The target is a SnoaL-like domain-containing protein from Sphingomonas: MTASTTEGSRAFIAEAFAKWARGEGDVFSLLADDVVWHITGNDPAVSRTHRSRQALLDAAAVPLRERLAAPLKPEVKHIWADGDDVIVQWDGTAPFPDGTQYRNTYLWILTVCGSRIVEVTAFLDIPTFKAALARPRP

The starting design is a 75-residue minibinder: MSEAYKRFIAALERIAEKLPPKQRKQAEAVLKVAKDPVIGAQLENEGGRALRIIAKRLPGFPEELQEIIEELDAQ

Co-folded model of the target and the binder:
Amino acid sequence: MTASTTEGSRAFIAEAFAKWARGEGDVFSLLADDVVWHITGNDPAVSRTHRSRQALLDAAAVPLRERLAAPLKPEVKHIWADGDDVIVQWDGTAPFPDGTQYRNTYLWILTVCGSRIVEVTAFLDIPTFKAALARPRP
Amino acid sequence: MSEAYKRFIAALERIAEKLPPKQRKQAEAVLKVAKDPVIGAQLENEGGRALRIIAKRLPGFPEELQEIIEELDAQ
């Protein structure tokens, strides 16, 4: 049995974000292949549920990365956990090719199972995200 | 902002004032997130799931907050 202690889950996610911030991978590599990823809000183009890691990557993470001059860097502000559920408030920054900055504020509810993330509910500034996606690809 | 969400914030402010310093700091962090114009609006639309997880970290999981969260879940 994998121990789903609150501190165990919190530490797993905190380390994943710390590694991401150091350029040692990203948190998306920890998603289960069949992760369920809910993007909240009321924007019909963005606010939907993806039912695999690849679907989420194709719809959101990859298109954003393609507009940035460097990988998104997270700064964790707060982490809360209860059993397998971990909530992370974090700010993400990255340069655009023109030297201005992408900046967004995120709150993610992540459900941990073993060494994988199996469900995410993601809150973010959707207008800021959409504006980044509207930029031309470099 | 719904009346239930406004009541959640007001209740948490009152509860935070009575908490020991460590727990008050945690409640104030929750308030900062809940009052954020971007994240707060989205938390309201999601209902009570995130707020329930956060509120369970407060001492005793105050009954007043539980009742308000249940109201948010019903919206």
């Amino acid at each position: 049995m994998t121990a789903s202690t609150t501190e165990g889950s919190r530490a797993f996610i905190a380390e994943a974000f710390a590694k991401w911030a150091r350029g040692e991978g990203d948190v998306f590599s920890l998603l289960a292949d069949d992760v369920v990823w809910h993007i909240t809000g009321n924007d019909p183009a963005v606010s939907r549920t993806h039912r695999s890691r690849q679907a989420l990557l194709d719809a959101a993470a990859v298109p954003l990365r393609e507009r940035l001059a460097a990988p998104l860097k997270p700064e964790v502000k707060h982490i809360w956990a209860d059993g397998d559920d971990v909530i992370v408030q974090w700010d993400g920054t990255a340069p655009f090719p023109d030297g201005t900055q992408y900046r967004n504020t995120y709150l993610w509810i992540l459900t941990v199972c073993g060494s994988r993330i199996v469900e995410v509910t993601a809150f973010l500034d959707i207008p800021t995200f959409k504006a980044a996606l509207a930029r031309p690809r470099p | 902002m719904s009346e239930a969400y406004k009541r959640f914030i007001a209740a948490l402010e009152r509860i935070a004032e009575k908490l020991p310093p460590k727990q008050r700091k945690q409640a104030e962090a929750v308030l900062k997130v809940a009052k954020d114009p971007v994240i707060g609006a989205q938390l309201e639309n999601e209902g009570g799931r995130a707020l329930r997880i956060i509120a369970k970290r407060l001492p005793g999981f105050p009954e007043e907050l539980q009742e308000i969260i249940e109201e948010l879940d019903a919206q």

The site lies mostly on the target's β-strands. Binder helix 2 sets Ala29, Val30 and Val33 against the target's His78, Trp80 and Gln89. Helix 3 and the following loop gather around the target's Phe123, while helix 4 covers the target's Ile87 and Ile109 and brings basic side chains to the neighbouring Asp82 and Asp85. Nothing here is measured in the lab: the structures are predicted, and each effect is called from a model's score for the interface. Every trial modifies the best design so far, the incumbent.

Trial 1 combines I53N and I54F and is predicted to be harmful. Both isoleucines sit on binder helix 4 and touch the target's Ile87, with Ile53 also reaching its Asp85 and Ile54 its Trp80. The variant has no reliable pose. A polar amide on a greasy surface or an oversized ring could each be responsible.

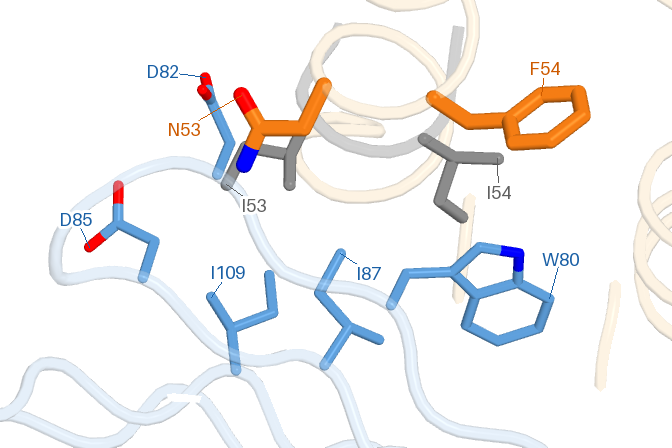
I53N and I54F overlaid on the earlier pose near the target's Trp80 and Ile87, with old side chains gray, new ones orange and target residues blue. These views use one predicted model apiece and draw its polar contacts as dashes; the description keeps to bonds found in a majority of the models.

Trial 2, Q42V, is inferior by the score. Gln42, on binder helix 3, lies against the target's Phe123 and hydrogen bonds to its Thr40 and the backbone of its Leu124. With valine, the model cannot place the binder confidently. The short, β-branched side chain may lack reach, and it suits a helix less well.

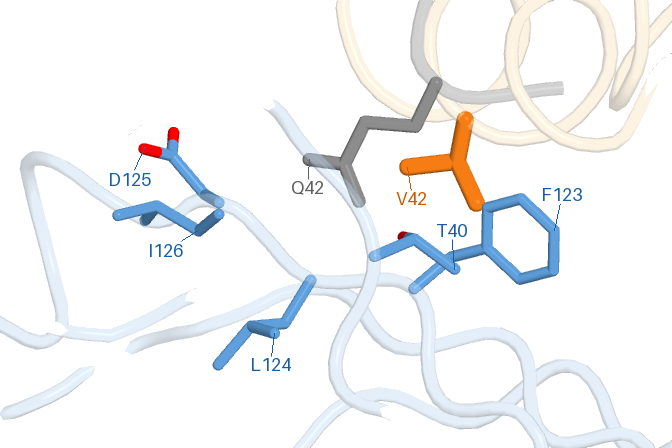
Q42V overlaid on the earlier pose, by the target's Thr40, Phe123 and Leu124.

In trial 3, R49E is predicted to be deleterious. The binder's Arg49, on helix 4, forms a salt bridge with the target's Asp85 and a hydrogen bond with its Thr121. The variant's pose is uncertain, but a carboxylate facing Asp85 would plausibly turn attraction into repulsion.

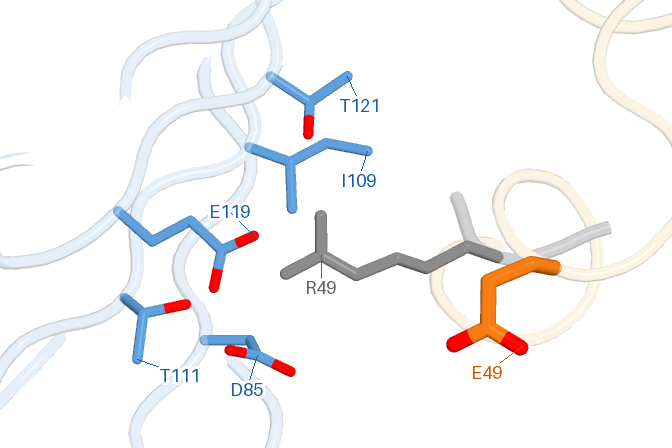
R49E beside the target's Asp85 and Thr121.

Trial 4 pairs V38G with L43R and is predicted to be harmful. On binder helix 3, Val38 touches the target's Thr105 and Asp125, and Leu43 its Phe123. No dependable pose emerges. Glycine removes packing and can loosen a helix, while arginine brings charge to a nonpolar contact, so either could be the cause.

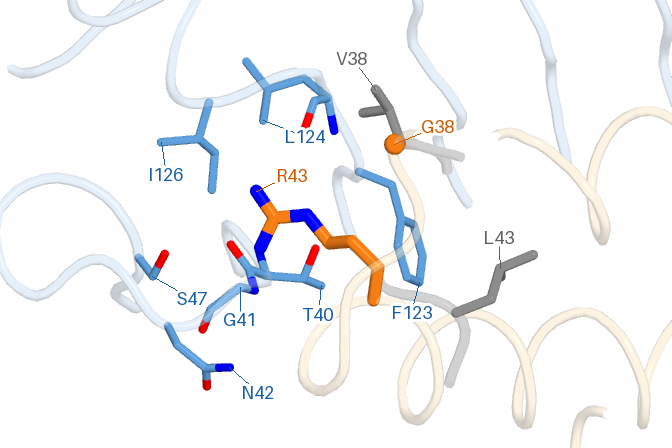
V38G and L43R overlaid on the earlier pose, near the target's Thr40, Phe123 and Leu124.

Trial 5, Q26E, is predicted to be helpful. Gln26, on binder helix 2, has no stable partner, whereas glutamate accepts a hydrogen bond from the target's Trp80. The binder's Leu43 also gains contact with the target's Leu107. A carboxylate is a stronger acceptor than an amide, which may explain the gain. Glu26 enters the incumbent.

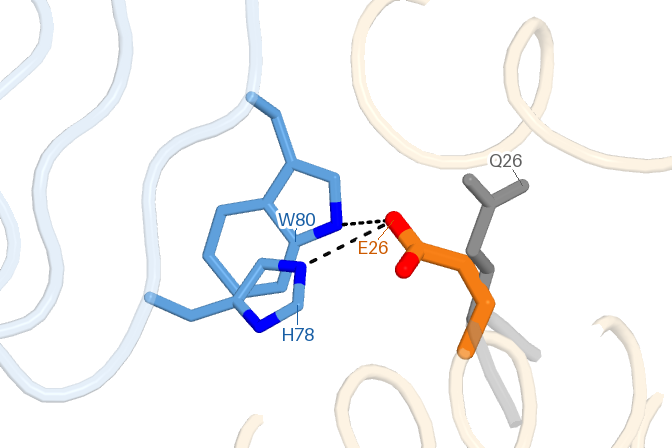
Q26E beside the target's His78 and Trp80.

Trial 6 makes Q42K, which is far inferior by the score. The binder's glutamine contacts with the target's Thr40, Phe123 and Leu124 give way to an unreliable pose. Lysine has the length, but its charge may be poorly accommodated beside the aromatic ring.

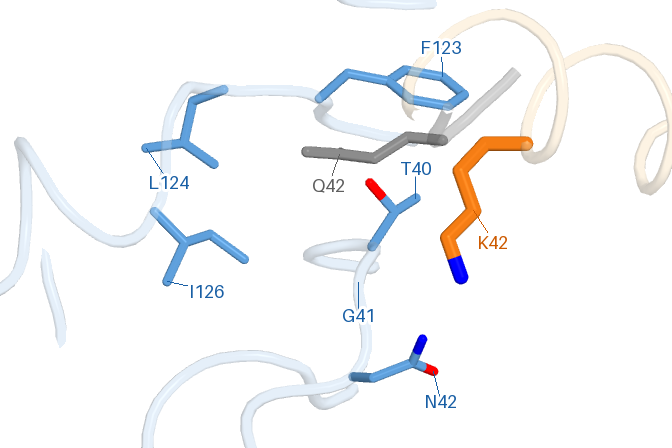
Q42K among the target's Thr40, Phe123 and Leu124.

With trial 7, I54M, the change is predicted to be strongly beneficial. The binder's Ile54 touches the target's Trp80 and Ile87, and methionine keeps only Trp80, so the contacts alone do not explain so large a gain. Perhaps the flexible thioether fits the indole better, or an unbranched residue steadies helix 4. Met54 is carried forward.

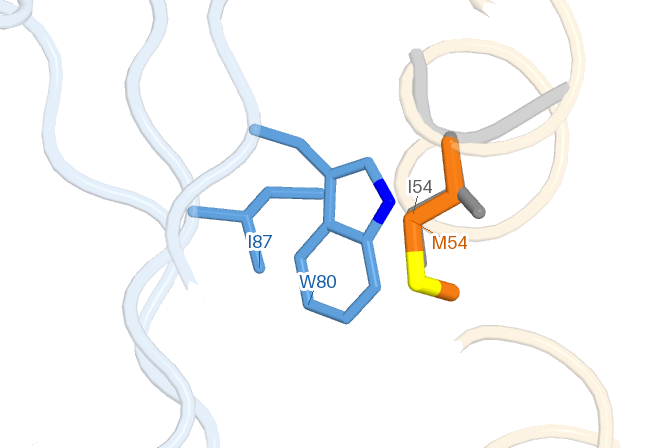
I54M against the target's Trp80 and Ile87.

Trial 8 combines E26Y and A29V and is predicted to be very harmful. In the incumbent, the binder's Glu26 now hydrogen bonds to the target's His78, which Ala29 also touches. Tyr26 instead packs against and hydrogen bonds to the target's Trp80, while Val29 stays on His78. Despite small gains elsewhere, the binder's Val30 loses Trp80, and its Val33 loses the target's Gln89 and Leu107. The added bulk may lever helix 2 off the sheet, though neither change is isolated.

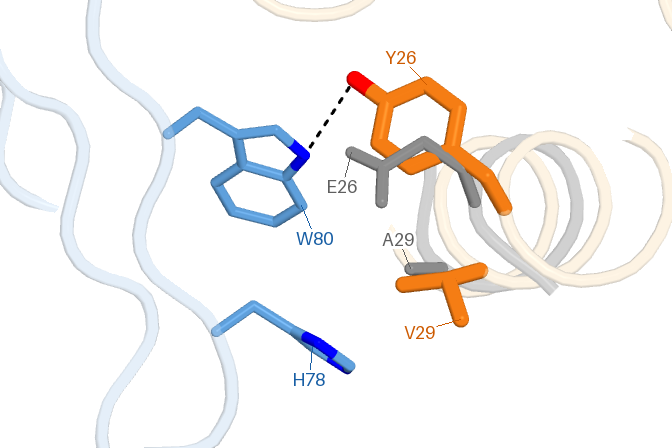
E26Y and A29V next to the target's His78 and Trp80.

Trial 9, E46Y with F61Y, is superior by the score. Glu46, in the binder loop after helix 3, touches the target's Thr40 and hydrogen bonds to its Gly41 backbone. Tyrosine gives up that bond but spreads across the target's Thr40, Ile109, Thr121 and Phe123, and hydrogen bonds to Thr121. The binder's Ile39 loses the target's Leu124. Binder position 61 makes no lasting contact with either side chain, so Tyr46 is the likelier contributor, although it is not tested alone. Both tyrosines join the incumbent.

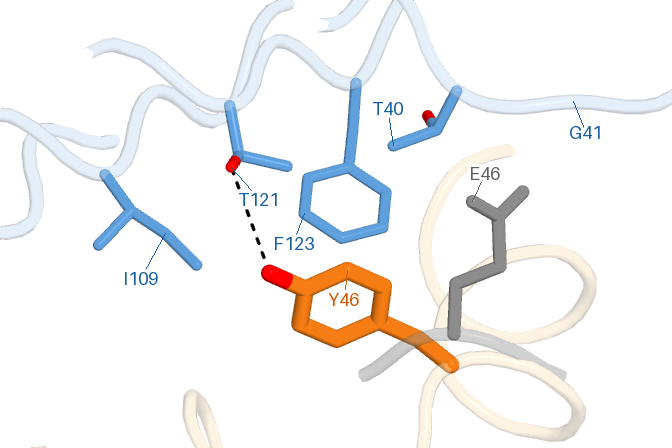
E46Y among the target's Thr40, Ile109, Thr121 and Phe123.

In trial 10, L43A is predicted to be deleterious. The binder's Leu43 spans the target's Leu107 and Phe123, but alanine reaches only Phe123. The binder's Tyr46 also loses the target's Ile109 and its bond to Thr121. Leucine probably fills out this hydrophobic patch and may support the nearby ring.

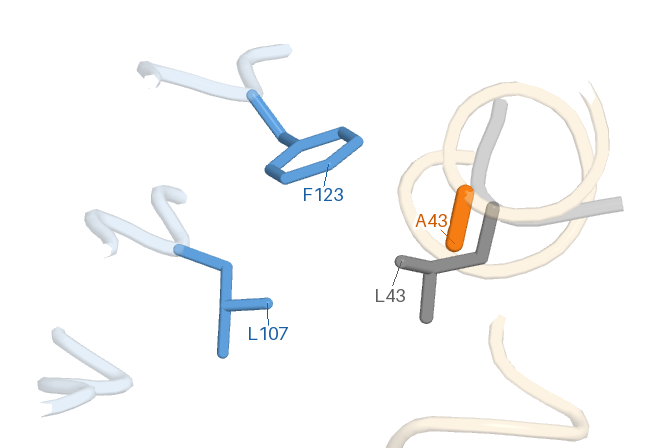
L43A by the target's Leu107 and Phe123.

Trial 11, Q42L, is predicted to be neutral, and the incumbent keeps Gln42. Leucine stays on the target's Phe123 but forfeits both hydrogen bonds. The binder's Ile39 regains the target's Leu124, and its Tyr46 shifts from the target's Ile109 and Thr121 toward Gly41. The glutamine's bonds therefore look dispensable here, provided an uncharged side chain of enough reach covers Phe123.

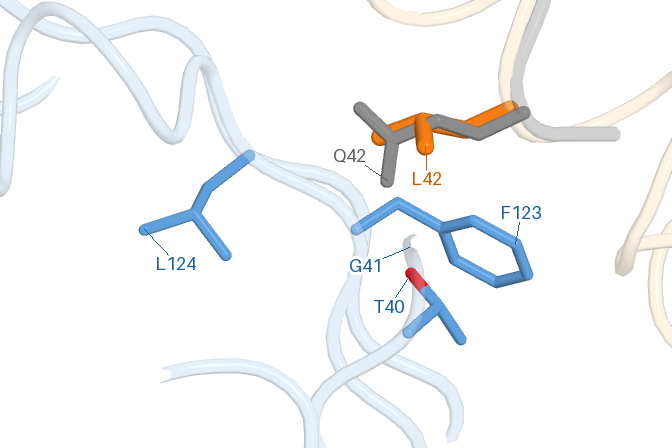
Q42L near the target's Thr40, Phe123 and Leu124.

Trial 12 joins L43R to K56R and is far inferior by the score. The binder's Arg43 finds no steady partner, giving up leucine's hold on the target's Leu107 and Phe123. On helix 4, Arg56 keeps lysine's salt bridge to the target's Asp82, though not its packing. The binder's Tyr46 trades the target's Ile109 and the Thr121 bond for contact with its His38. Since alanine also hurts at position 43, the lost leucine is the main suspect.

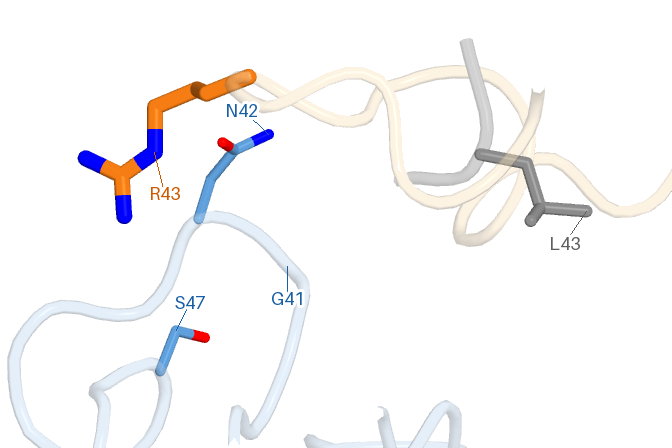
L43R near the target's Gly41, Asn42 and Ser47, with the old binder overlaid on the new pose.

Trial 13, R49D plus K56N, is predicted to be harmful. The binder's Asp49 has no stable contact where arginine paired with the target's Asp85, and Asn56 offers the target's Asp82 a hydrogen bond in place of a salt bridge. The bond from binder Tyr46 to target Thr121 also goes. As with R49E, the result suggests that this acidic edge prefers positive partners.

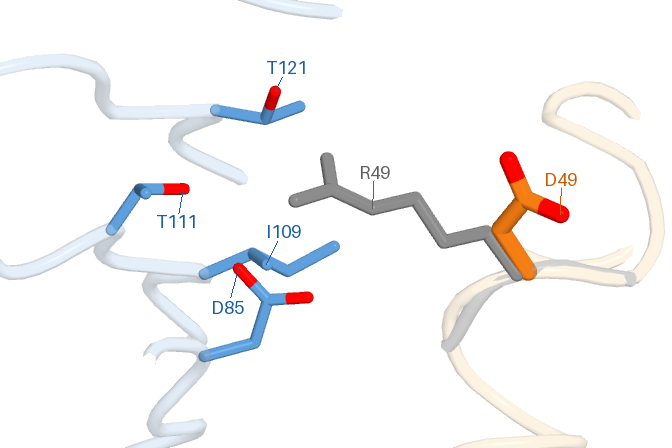
R49D beside the target's Asp85 and Thr121.

For trial 14, the change is I53V, and it is inferior by the score. The binder's Ile53 rests on the target's Asp82, Asp85 and Ile87. Valine drops Asp85 and picks up the target's Trp80 and Ala81, while binder Tyr46 again loses its Thr121 bond. One methylene less may make helix 4 settle differently.

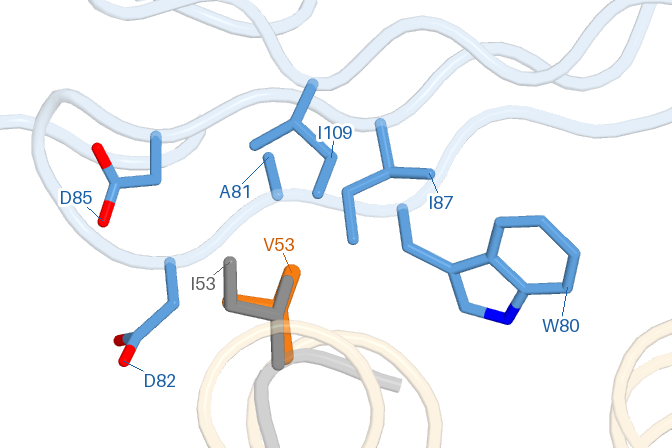
I53V among the target's Trp80, Asp82, Asp85 and Ile87.

Trial 15, I53A, is predicted to be strongly deleterious. Alanine only grazes the target's Trp80, Ala81, Asp82 and Ile87. The binder's Met54 gains the target's Leu107, and its Tyr46 loses the bond to Thr121. The decline from isoleucine through valine to alanine points to a need for nonpolar volume.

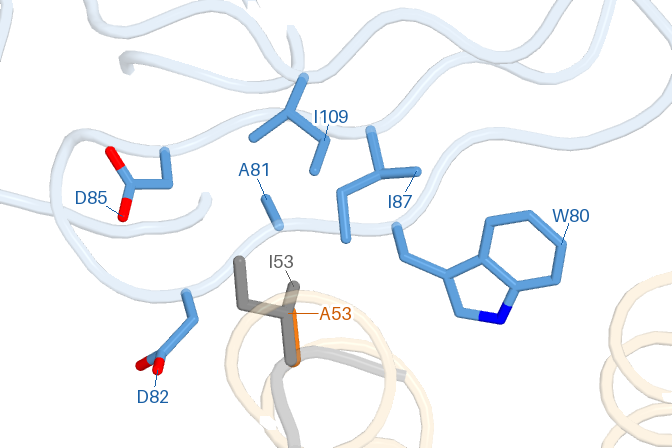
I53A near the target's Trp80, Ala81, Asp82 and Ile87.

Trial 16 makes I53R, which is predicted to be very harmful. Arginine leaves the target's Ile87, lies along its Ile109 and forms a salt bridge with its Asp85. However, the binder's Arg49 loses its own bridge to Asp85, Lys56 stops packing on the target's Asp82, and Tyr46 loses its hydrogen bond. Binder Ala29 does gain the target's Trp80. The new ion pair apparently just displaces an existing one, at the cost of covering Ile87.

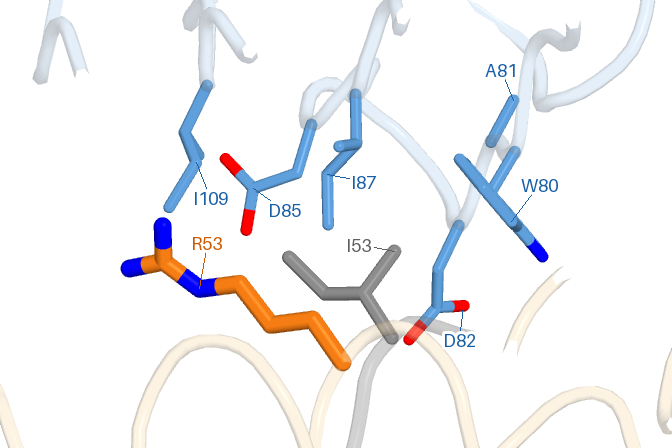
I53R by the target's Asp85, Ile87 and Ile109.

Trial 17 combines A29P and I39V and is inferior by the score. The binder's Pro29 keeps the target's His78 and adds its Trp80, while Val39 keeps the target's Leu107 and Phe123 but no longer reaches Thr105. Proline may strain helix 2, or the shorter valine may underfill its site; the trial cannot separate the two.

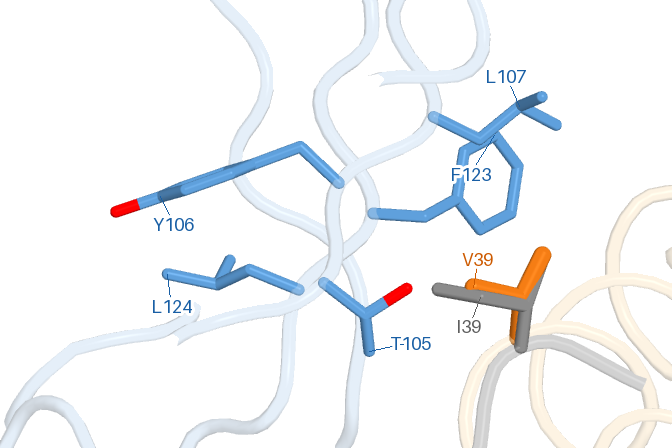
I39V against the target's Thr105, Leu107 and Phe123.

In trial 18, M54R and K56I together are predicted to be strongly deleterious. They remove the binder methionine lying on the target's Trp80 and the lysine paired with its Asp82, and no trustworthy pose remains. Putting charge on the hydrophobic patch and a hydrocarbon beside the acid plausibly mismatches both.

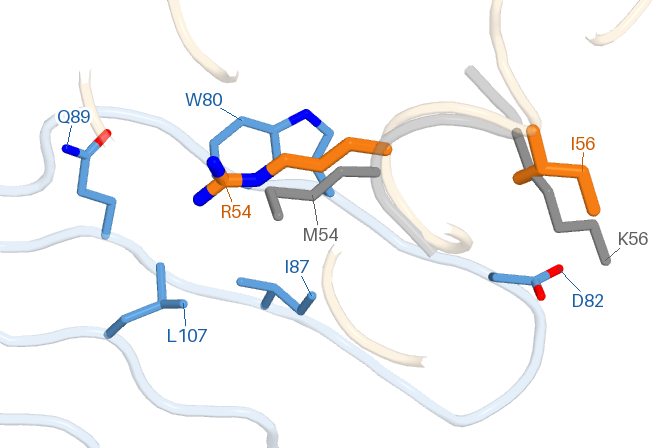
M54R and K56I overlaid on the earlier pose, near the target's Trp80 and Asp82.

Trial 19 applies Q42K to the current incumbent and is predicted to be harmful. This time there is a pose: lysine keeps the target's Phe123 and the Leu124 backbone bond but loses Thr40. The binder's Ile39, Leu43 and Tyr46 lose the target's Phe123, Leu107 and Ile109, respectively. Since leucine does without the Thr40 bond at no evident cost, disturbance of the neighbouring packing by the charge seems the better explanation.

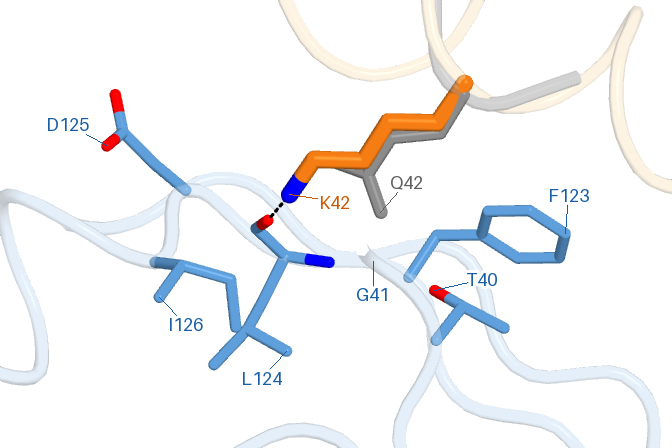
Q42K beside the target's Thr40, Phe123 and Leu124.

The best design overall is that of trial 9, carrying Q26E, E46Y, I54M and F61Y. It is far superior to the start by the score, and its interface is predicted with confidence: MSEAYKRFIAALERIAEKLPPKQRKEAEAVLKVAKDPVIGAQLENYGGRALRIMAKRLPGYPEELQEIIEELDAQ

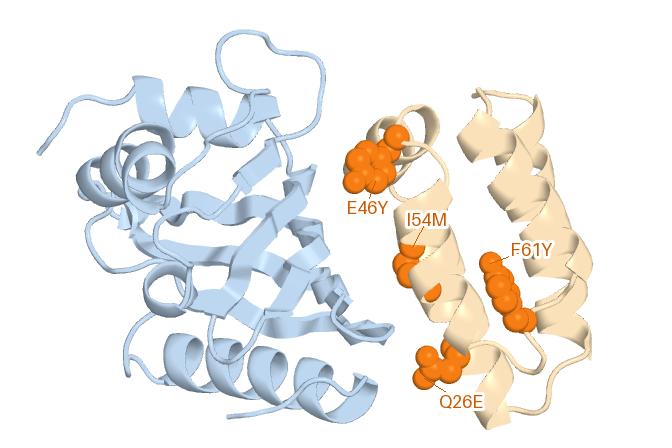
The final complex, with the target pale blue, the binder pale orange and side chains that differ from the start as orange spheres.

The predictions favor a binder that covers two nonpolar areas of this target. Around the target's Leu107, Ile109 and Phe123, they favor Ile39, Leu43 and Tyr46 on the binder, with glutamine or leucine at 42. Around the target's Trp80 and Ile87, they favor Met54 and a full-sized Ile53, with binder Val30 and Val33 seated on Trp80. At the edges, the binder's Glu26 supplies an acceptor for the target's His78 or Trp80, and its Arg49 and Lys56 pair with the target's Asp85 and Asp82.

The predictions disfavor smaller side chains at binder positions 43 and 53, valine or lysine at 42, arginine at 53 and acids at 49. On the weaker evidence of paired changes, they also argue against arginine at 43 or 54, added bulk at 26 and 29, proline at 29, trimming 38 or 39, and losing the positive charge at 56.